User: The target is a Flavobacteriaceae secretion system C-terminal sorting domain-containing protein.

Target sequence: MKKITFLVLIMATWITSAQETFTVDWDQSVGGDGTFTIAVGDTVLWVWANGNPHSVTSTSGTETFDSTVLTGMGTEFEFIFNAPGVTNYQCNVHSNMVGAITVEQTMGVDEKFARNVQVYPNPMENELSIMSLYQLEGYEIFDMNGKKVGWGAGDGTYTSLNVSYLKAGVYFLKATSVEGLQTTKKIIKK

Starting minibinder: MSERAKRILRRIERADAKTDEALEELLFEFVGSLPDDTPEPKALRKYSFEKVYEIRKAREAAQ

This is the structural model for those sequences.
Amino acid sequence: MKKITFLVLIMATWITSAQETFTVDWDQSVGGDGTFTIAVGDTVLWVWANGNPHSVTSTSGTETFDSTVLTGMGTEFEFIFNAPGVTNYQCNVHSNMVGAITVEQTMGVDEKFARNVQVYPNPMENELSIMSLYQLEGYEIFDMNGKKVGWGAGDGTYTSLNVSYLKAGVYFLKATSVEGLQTTKKIIKK
Amino acid sequence: MSERAKRILRRIERADAKTDEALEELLFEFVGSLPDDTPEPKALRKYSFEKVYEIRKAREAAQ
């Protein structure tokens, strides 16, 4: 969990996730160190760790790059990965210098909140529990016609509410975190 | 509580998962493993969320 956001928070109020740079010491002793997972938008920096000629050359996958053969300790090649998926690569000079970069789509904060909110039981009878690792500010319940039929304040990570007054049917719960994130869950009253 | 649910809860309580994502996966698996037609799952779901929240806060404070 590495975040650059808090010293840059005023400057980065519109950017909450950090793009990162991953450094690979690139020579014949790399072994498995050239193989790892990063997020979309991250950079990999290869640094020649000896004086031999090397390249960083993609061989298959979602990104394409080629440093060409370059020589000199401390030589650098970097690439910004923007396509989700796996890219295999190698040195064109030394057959044991290989690697693979897996790029994963970073989940947005609103998508993380939507996944985090859990409601139980569903179907519900007399009570509904709203759980989240985000602190809840509040909730609203709407019927299938969009009429608001319930609301209340959140209670931290666990909010319990009485739903015995609702008729059997389908409802929609909108949860709001203290940060202003929102998600909607379909709930069923029996 | 089923034996599967007991195993998952013990893993949560021991903080076996080292990343927030892995810990969330255990949490969601645990709460989803509990039945809805008995009264005890409410307290267990509450406890598990509170426990994971505390583990995450402790890790943030240590780093």

All structures and binding outcomes here are computed predictions rather than measurements.

Should the binder mutation K46R be avoided?

Expert: No, it boosts predicted binding and becomes the running best. On helix 3, both lysine and arginine rest against the target's Y158. Arginine's flat guanidinium group may suit that aromatic ring better.

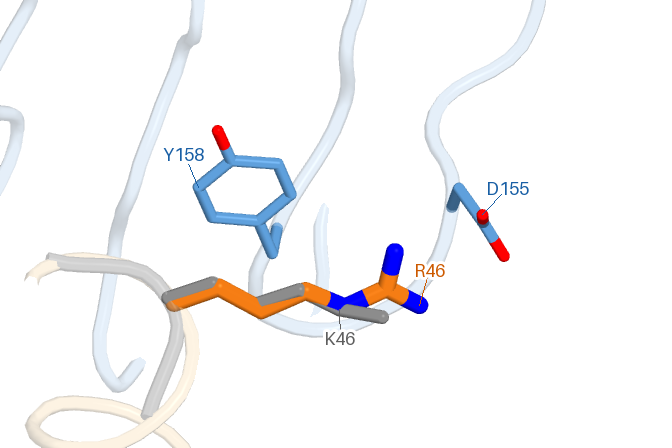
K46R near target D155 and Y158, with the old side chain gray, the new one orange and target residues blue. The close-ups each come from a single predicted structure, whose polar contacts are dashed; only those that persist from model to model count as bonds in the text.

User: Following K42F, how does the binder compare with the running best?

Expert: It is predicted to bind far worse. K42 on helix 3 forms a salt bridge with target E127, hydrogen-bonds to S160 and touches Y158. Phenylalanine can make neither polar interaction, which may be why no reliable complex emerges.

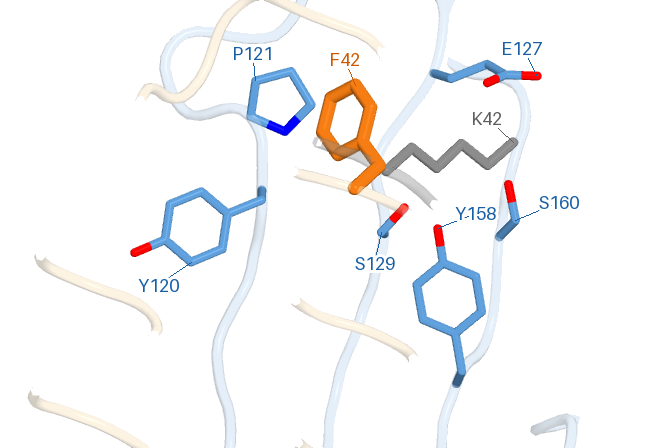
K42F with target E127, Y158 and S160.

User: With V31L and R45L, would the complex be more or less stable?

Expert: Much less stable, by prediction, with no dependable binding mode. V31 on helix 2 and R45 on helix 3 both meet target Y120, and R45 also reaches M131. Either added bulk or lost charge could be responsible.

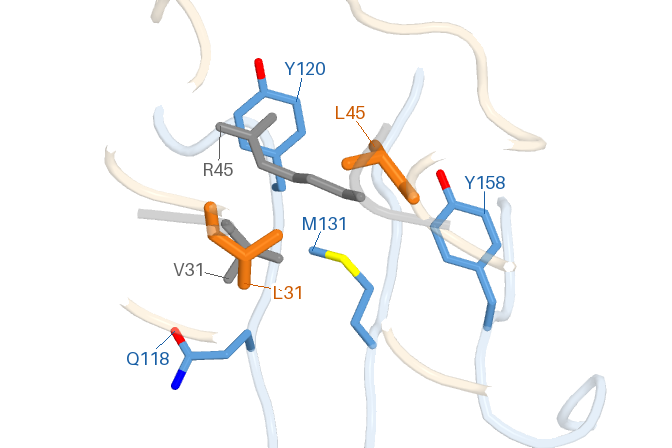
V31L and R45L with target Y120 and M131.

User: Does the F28Y, K42M variant show enhanced affinity?

Expert: Yes, predicted affinity rises, and both mutations carry forward. On helix 2, Y28 keeps contact with target R115 and N116, leaves Q118 and adds a hydrogen bond to N116. M42 trades lysine's partners for target Y120 and M131. Binder V31 gains target Q118, while binder D36 shifts from target P121 to Y120. Neither mutation can be credited alone.

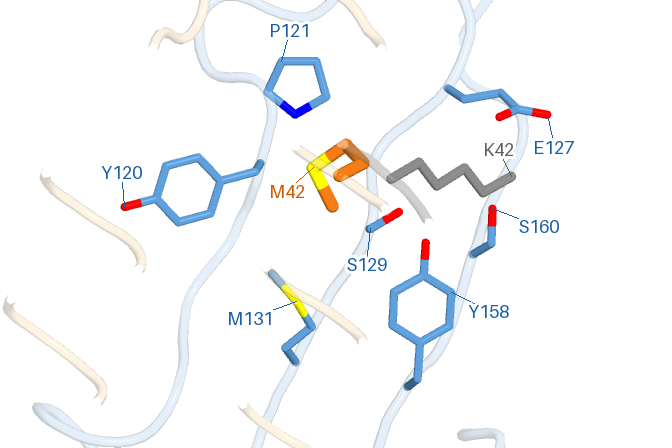
K42M with target Y120, E127 and M131.

User: What's the verdict on D36F with F49H?

Expert: Very unfavourable for predicted binding, leaving the binder's placement uncertain. Loop residue D36 touches target Y120, while F49 on helix 3 nestles among target Q118, M131, S132 and L133. Smaller, more polar histidine may fill that partly hydrophobic patch poorly, though D36F could also contribute.

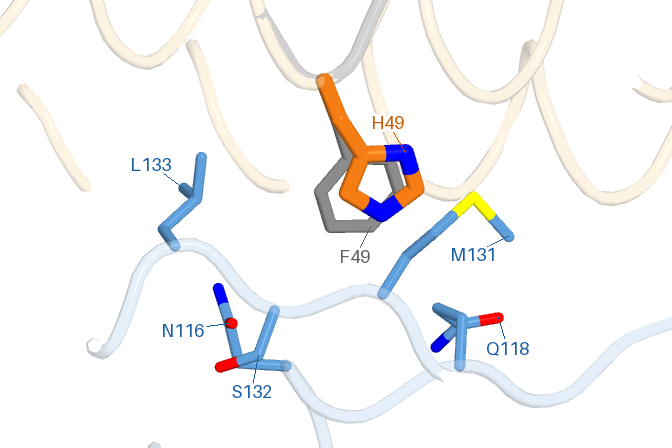
F49H laid onto the earlier pose, with target Q118, M131 and L133.

User: Do Y28M, V31A and Y53F together improve or spoil binding?

Expert: They spoil modelled binding badly, and no convincing complex forms. Y28M removes the tyrosine that hydrogen-bonds to target N116, and V31A shrinks the side chain against target Q118. On helix 3, Y53 touches target T157 and hydrogen-bonds to Q135, presumably through the hydroxyl that phenylalanine lacks. These effects cannot be separated.

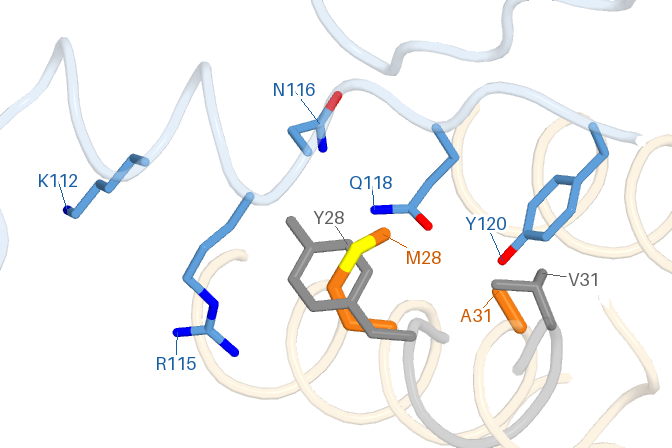
Y28M and V31A with target R115, N116 and Q118.

User: Should L27F with Y53L be avoided?

Expert: Yes, predicted binding drops sharply, without a reliable docking position. L27 on helix 2 lies against target L133, where phenylalanine might crowd. Leucine at 53, meanwhile, cannot reproduce tyrosine's hydrogen bond to target Q135.

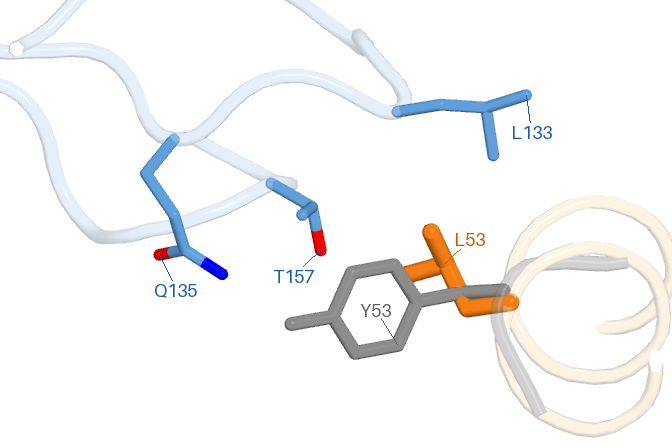
Y53L laid onto the earlier pose, with target L133, Q135 and T157.

User: How does R46L compare with the running best?

Expert: It is expected to bind far worse, and its placement is unresolved. R46 leans on target Y158. Since lysine also makes that contact, the position seems to prefer a long, positively charged side chain to a branched hydrophobic one.

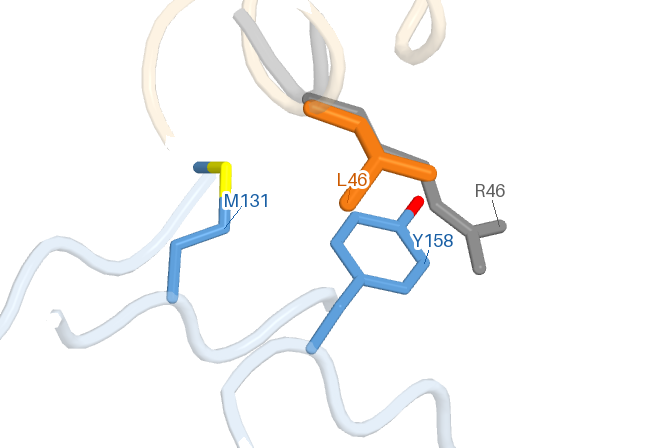
R46L laid onto the earlier pose, with target M131 and Y158.

User: If R45W went into the binder, would the complex be more or less stable?

Expert: Far less stable in the prediction, with no trustworthy arrangement. R45 lies against target Y120 and M131. A rigid, neutral indole probably cannot match arginine's flexible reach and charge there.

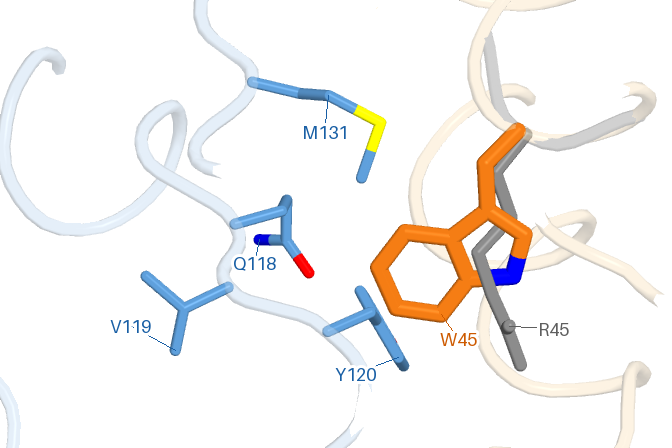
R45W laid onto the earlier pose, with target Y120 and M131.

User: Does R45S with F49W enhance affinity?

Expert: No, computed affinity is greatly diminished, and the binder finds no clear position. Serine is probably too short to replace arginine against target Y120 and M131, while tryptophan may overfill the space beside target Q118 and L133. Either could account for the loss.

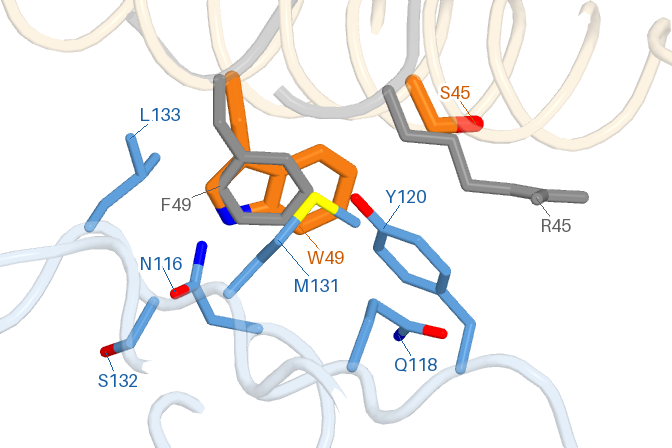
R45S and F49W with target Q118, Y120, M131 and L133.

User: What's the verdict on E24D, L27Q and R45K?

Expert: Strongly unfavourable, with much weaker predicted binding and no well-defined complex. E24 and L27 on helix 2 both touch target L133; one becomes shorter, the other polar. R45K keeps the charge but removes the guanidinium. The trial does not show which change matters most.

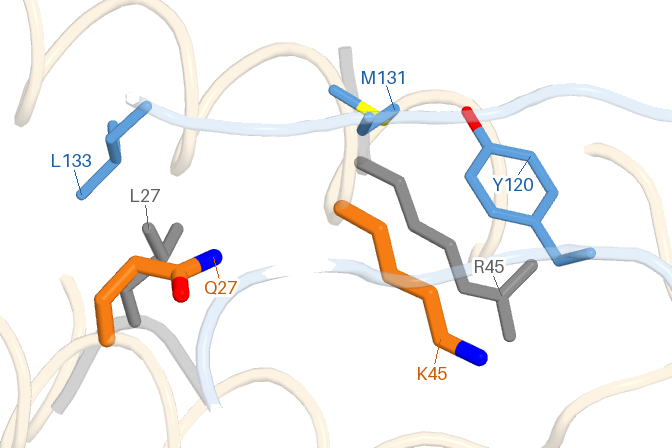
L27Q and R45K with target Y120, M131 and L133.

User: Does E25Q with M42L tend to improve or spoil binding?

Expert: It weakens predicted binding. On helix 2, Q25 makes a hydrogen bond to target R115 where E25 makes a salt bridge. L42 keeps target Y120 but loses M131, and binder V31 loses target Q118. Reduced charge attraction and looser packing may both contribute.

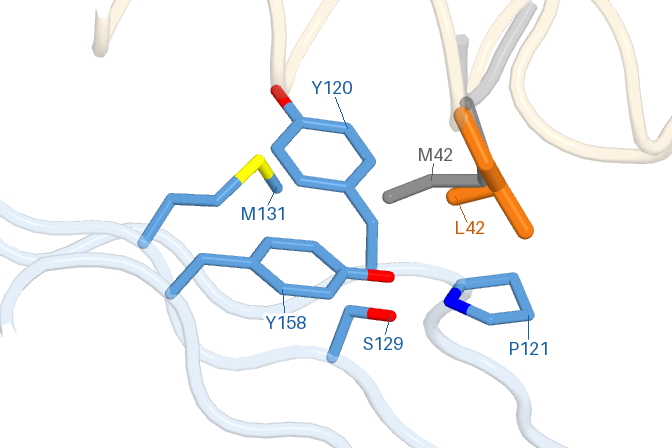
M42L with target Y120 and M131.

User: Should E24A with M42V be avoided?

Expert: Yes, computed binding falls steeply, and the docking is uncertain. Both side chains get shorter, so A24 may no longer reach target L133, and V42 may fall short of target Y120 and M131.

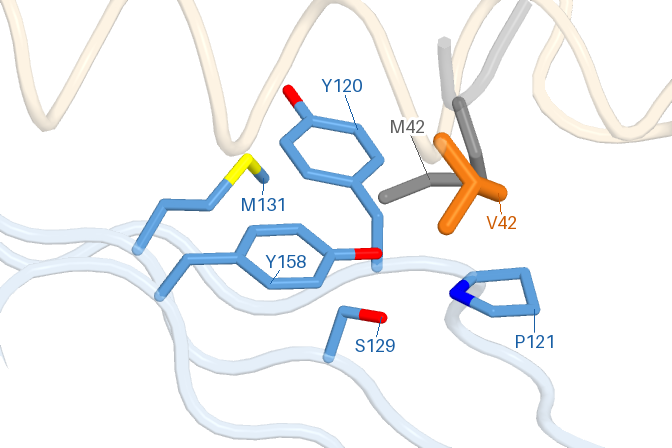
M42V laid onto the earlier pose, with target Y120 and M131.

User: Following P41A and R56I, how does the binder compare?

Expert: It is predicted to bind better and becomes the running best. Both sites lie on helix 3: position 41 has no consistent target contact, and 56 only grazes target L133, before and after. Binder D37 gains target P121 and a salt bridge to K190, while binder D36 and M42 lose target Y120 and M131, respectively. The mutated residues' own contacts don't explain the gain, though replacing proline might reposition the neighbouring loop.

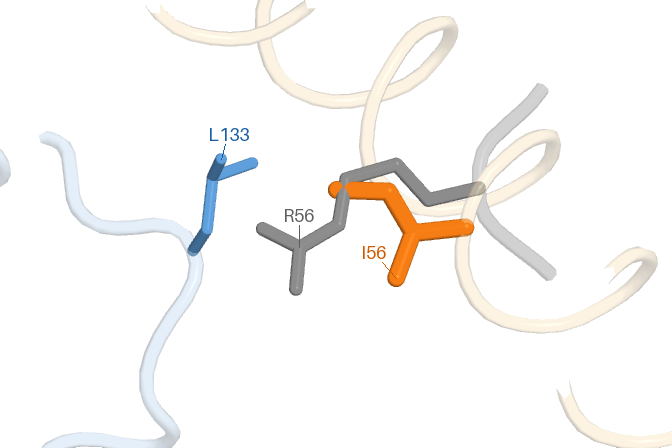
R56I with target L133.

User: Would E24L, R45Y and Y53V make the complex more or less stable?

Expert: Much less stable, as modelled, with no credible binding mode. They alter three contact points at once: E24 against target L133, R45 against target Y120 and M131, and Y53 against target L133 and T157. Valine also cannot supply Y53's hydrogen bond to target Q135. No single cause is isolated.

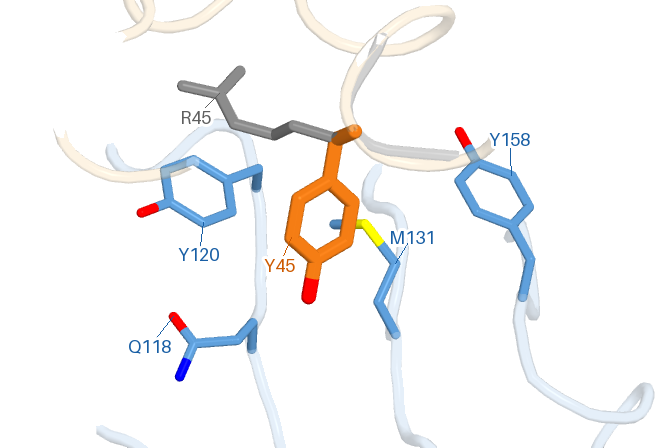
R45Y laid onto the earlier pose, with target Y120 and M131.

User: Does the T19D, M42K, E60R variant show enhanced affinity over the running best?

Expert: Yes, predicted affinity is enhanced, and all three are kept. Restoring K42 exchanges contact with target Y120 for the E127 salt bridge and packing against Y158. Neither loop position 19 nor helix 3 position 60 consistently touches the target, before or after. Binder D37 loses its bridge to target K190 and sits near the like-charged E125, and binder Y53 loses its hydrogen bond to target Q135. The restored bridge may outweigh these costs, but the other mutations could matter too.

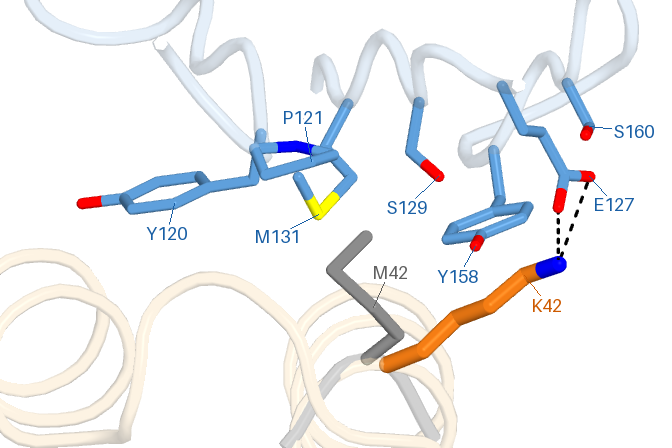
M42K with target Y120, E127 and Y158.

User: What's the verdict on R45I, R46M and E50N?

Expert: Unfavourable, with far weaker predicted binding and no settled placement. Helix 3 loses the arginines facing target Y120, M131 and Y158, whereas E50 only brushes target T157. The earlier single mutations at 45 and 46 make the arginine losses the likelier cause.

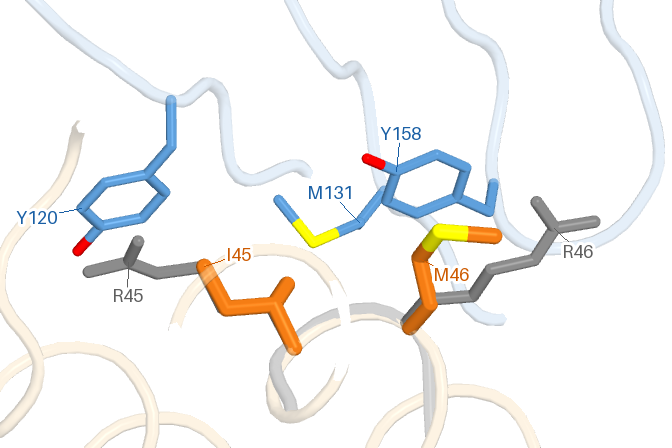
R45I and R46M laid onto the earlier pose, with target Y120, M131 and Y158.

User: Which design is best overall, and what does this target want?

Expert: The best carries T19D, F28Y, P41A, K46R, R56I and E60R. It has a confidently modelled interface and is predicted to bind far better than the start.

Final sequence: MSERAKRILRRIERADAKDDEALEELLYEFVGSLPDDTPEAKALRRYSFEKVYEIIKARRAAQ

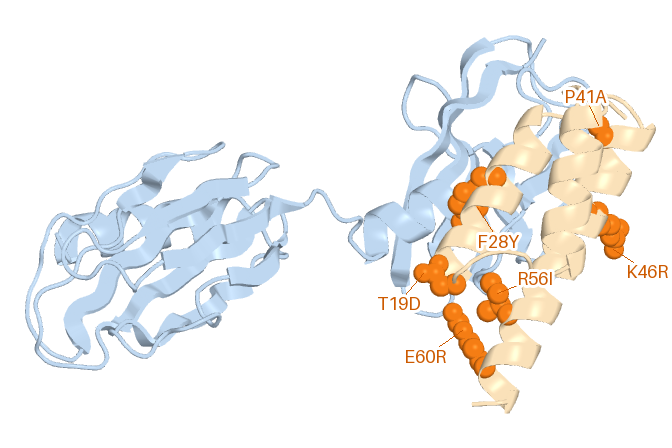
The final complex, with the target pale blue, the binder pale orange and side chains that differ from the start as orange spheres.

The predictions favour two binder helices covering the target's strands, with hydrophobic L27, F49 and V52, along with E24, gathered around target L133. Helix 3 wants long, positive side chains: R45 against target Y120 and M131, R46 against target Y158, and K42 paired with target E127, although methionine at 42 is accommodated alongside F28Y. On helix 2, acidic E21 and E25 complement target K112 and R115, and Y28 offers a hydrogen bond to target N116.

The clearest things to avoid are phenylalanine at 42, tryptophan at 45 and leucine at 46, each predicted to be very damaging alone. Every other replacement of R45, and every change to E24, L27, V31, F49 or Y53, also fares badly, but only combinations were tried, so those warnings are less certain.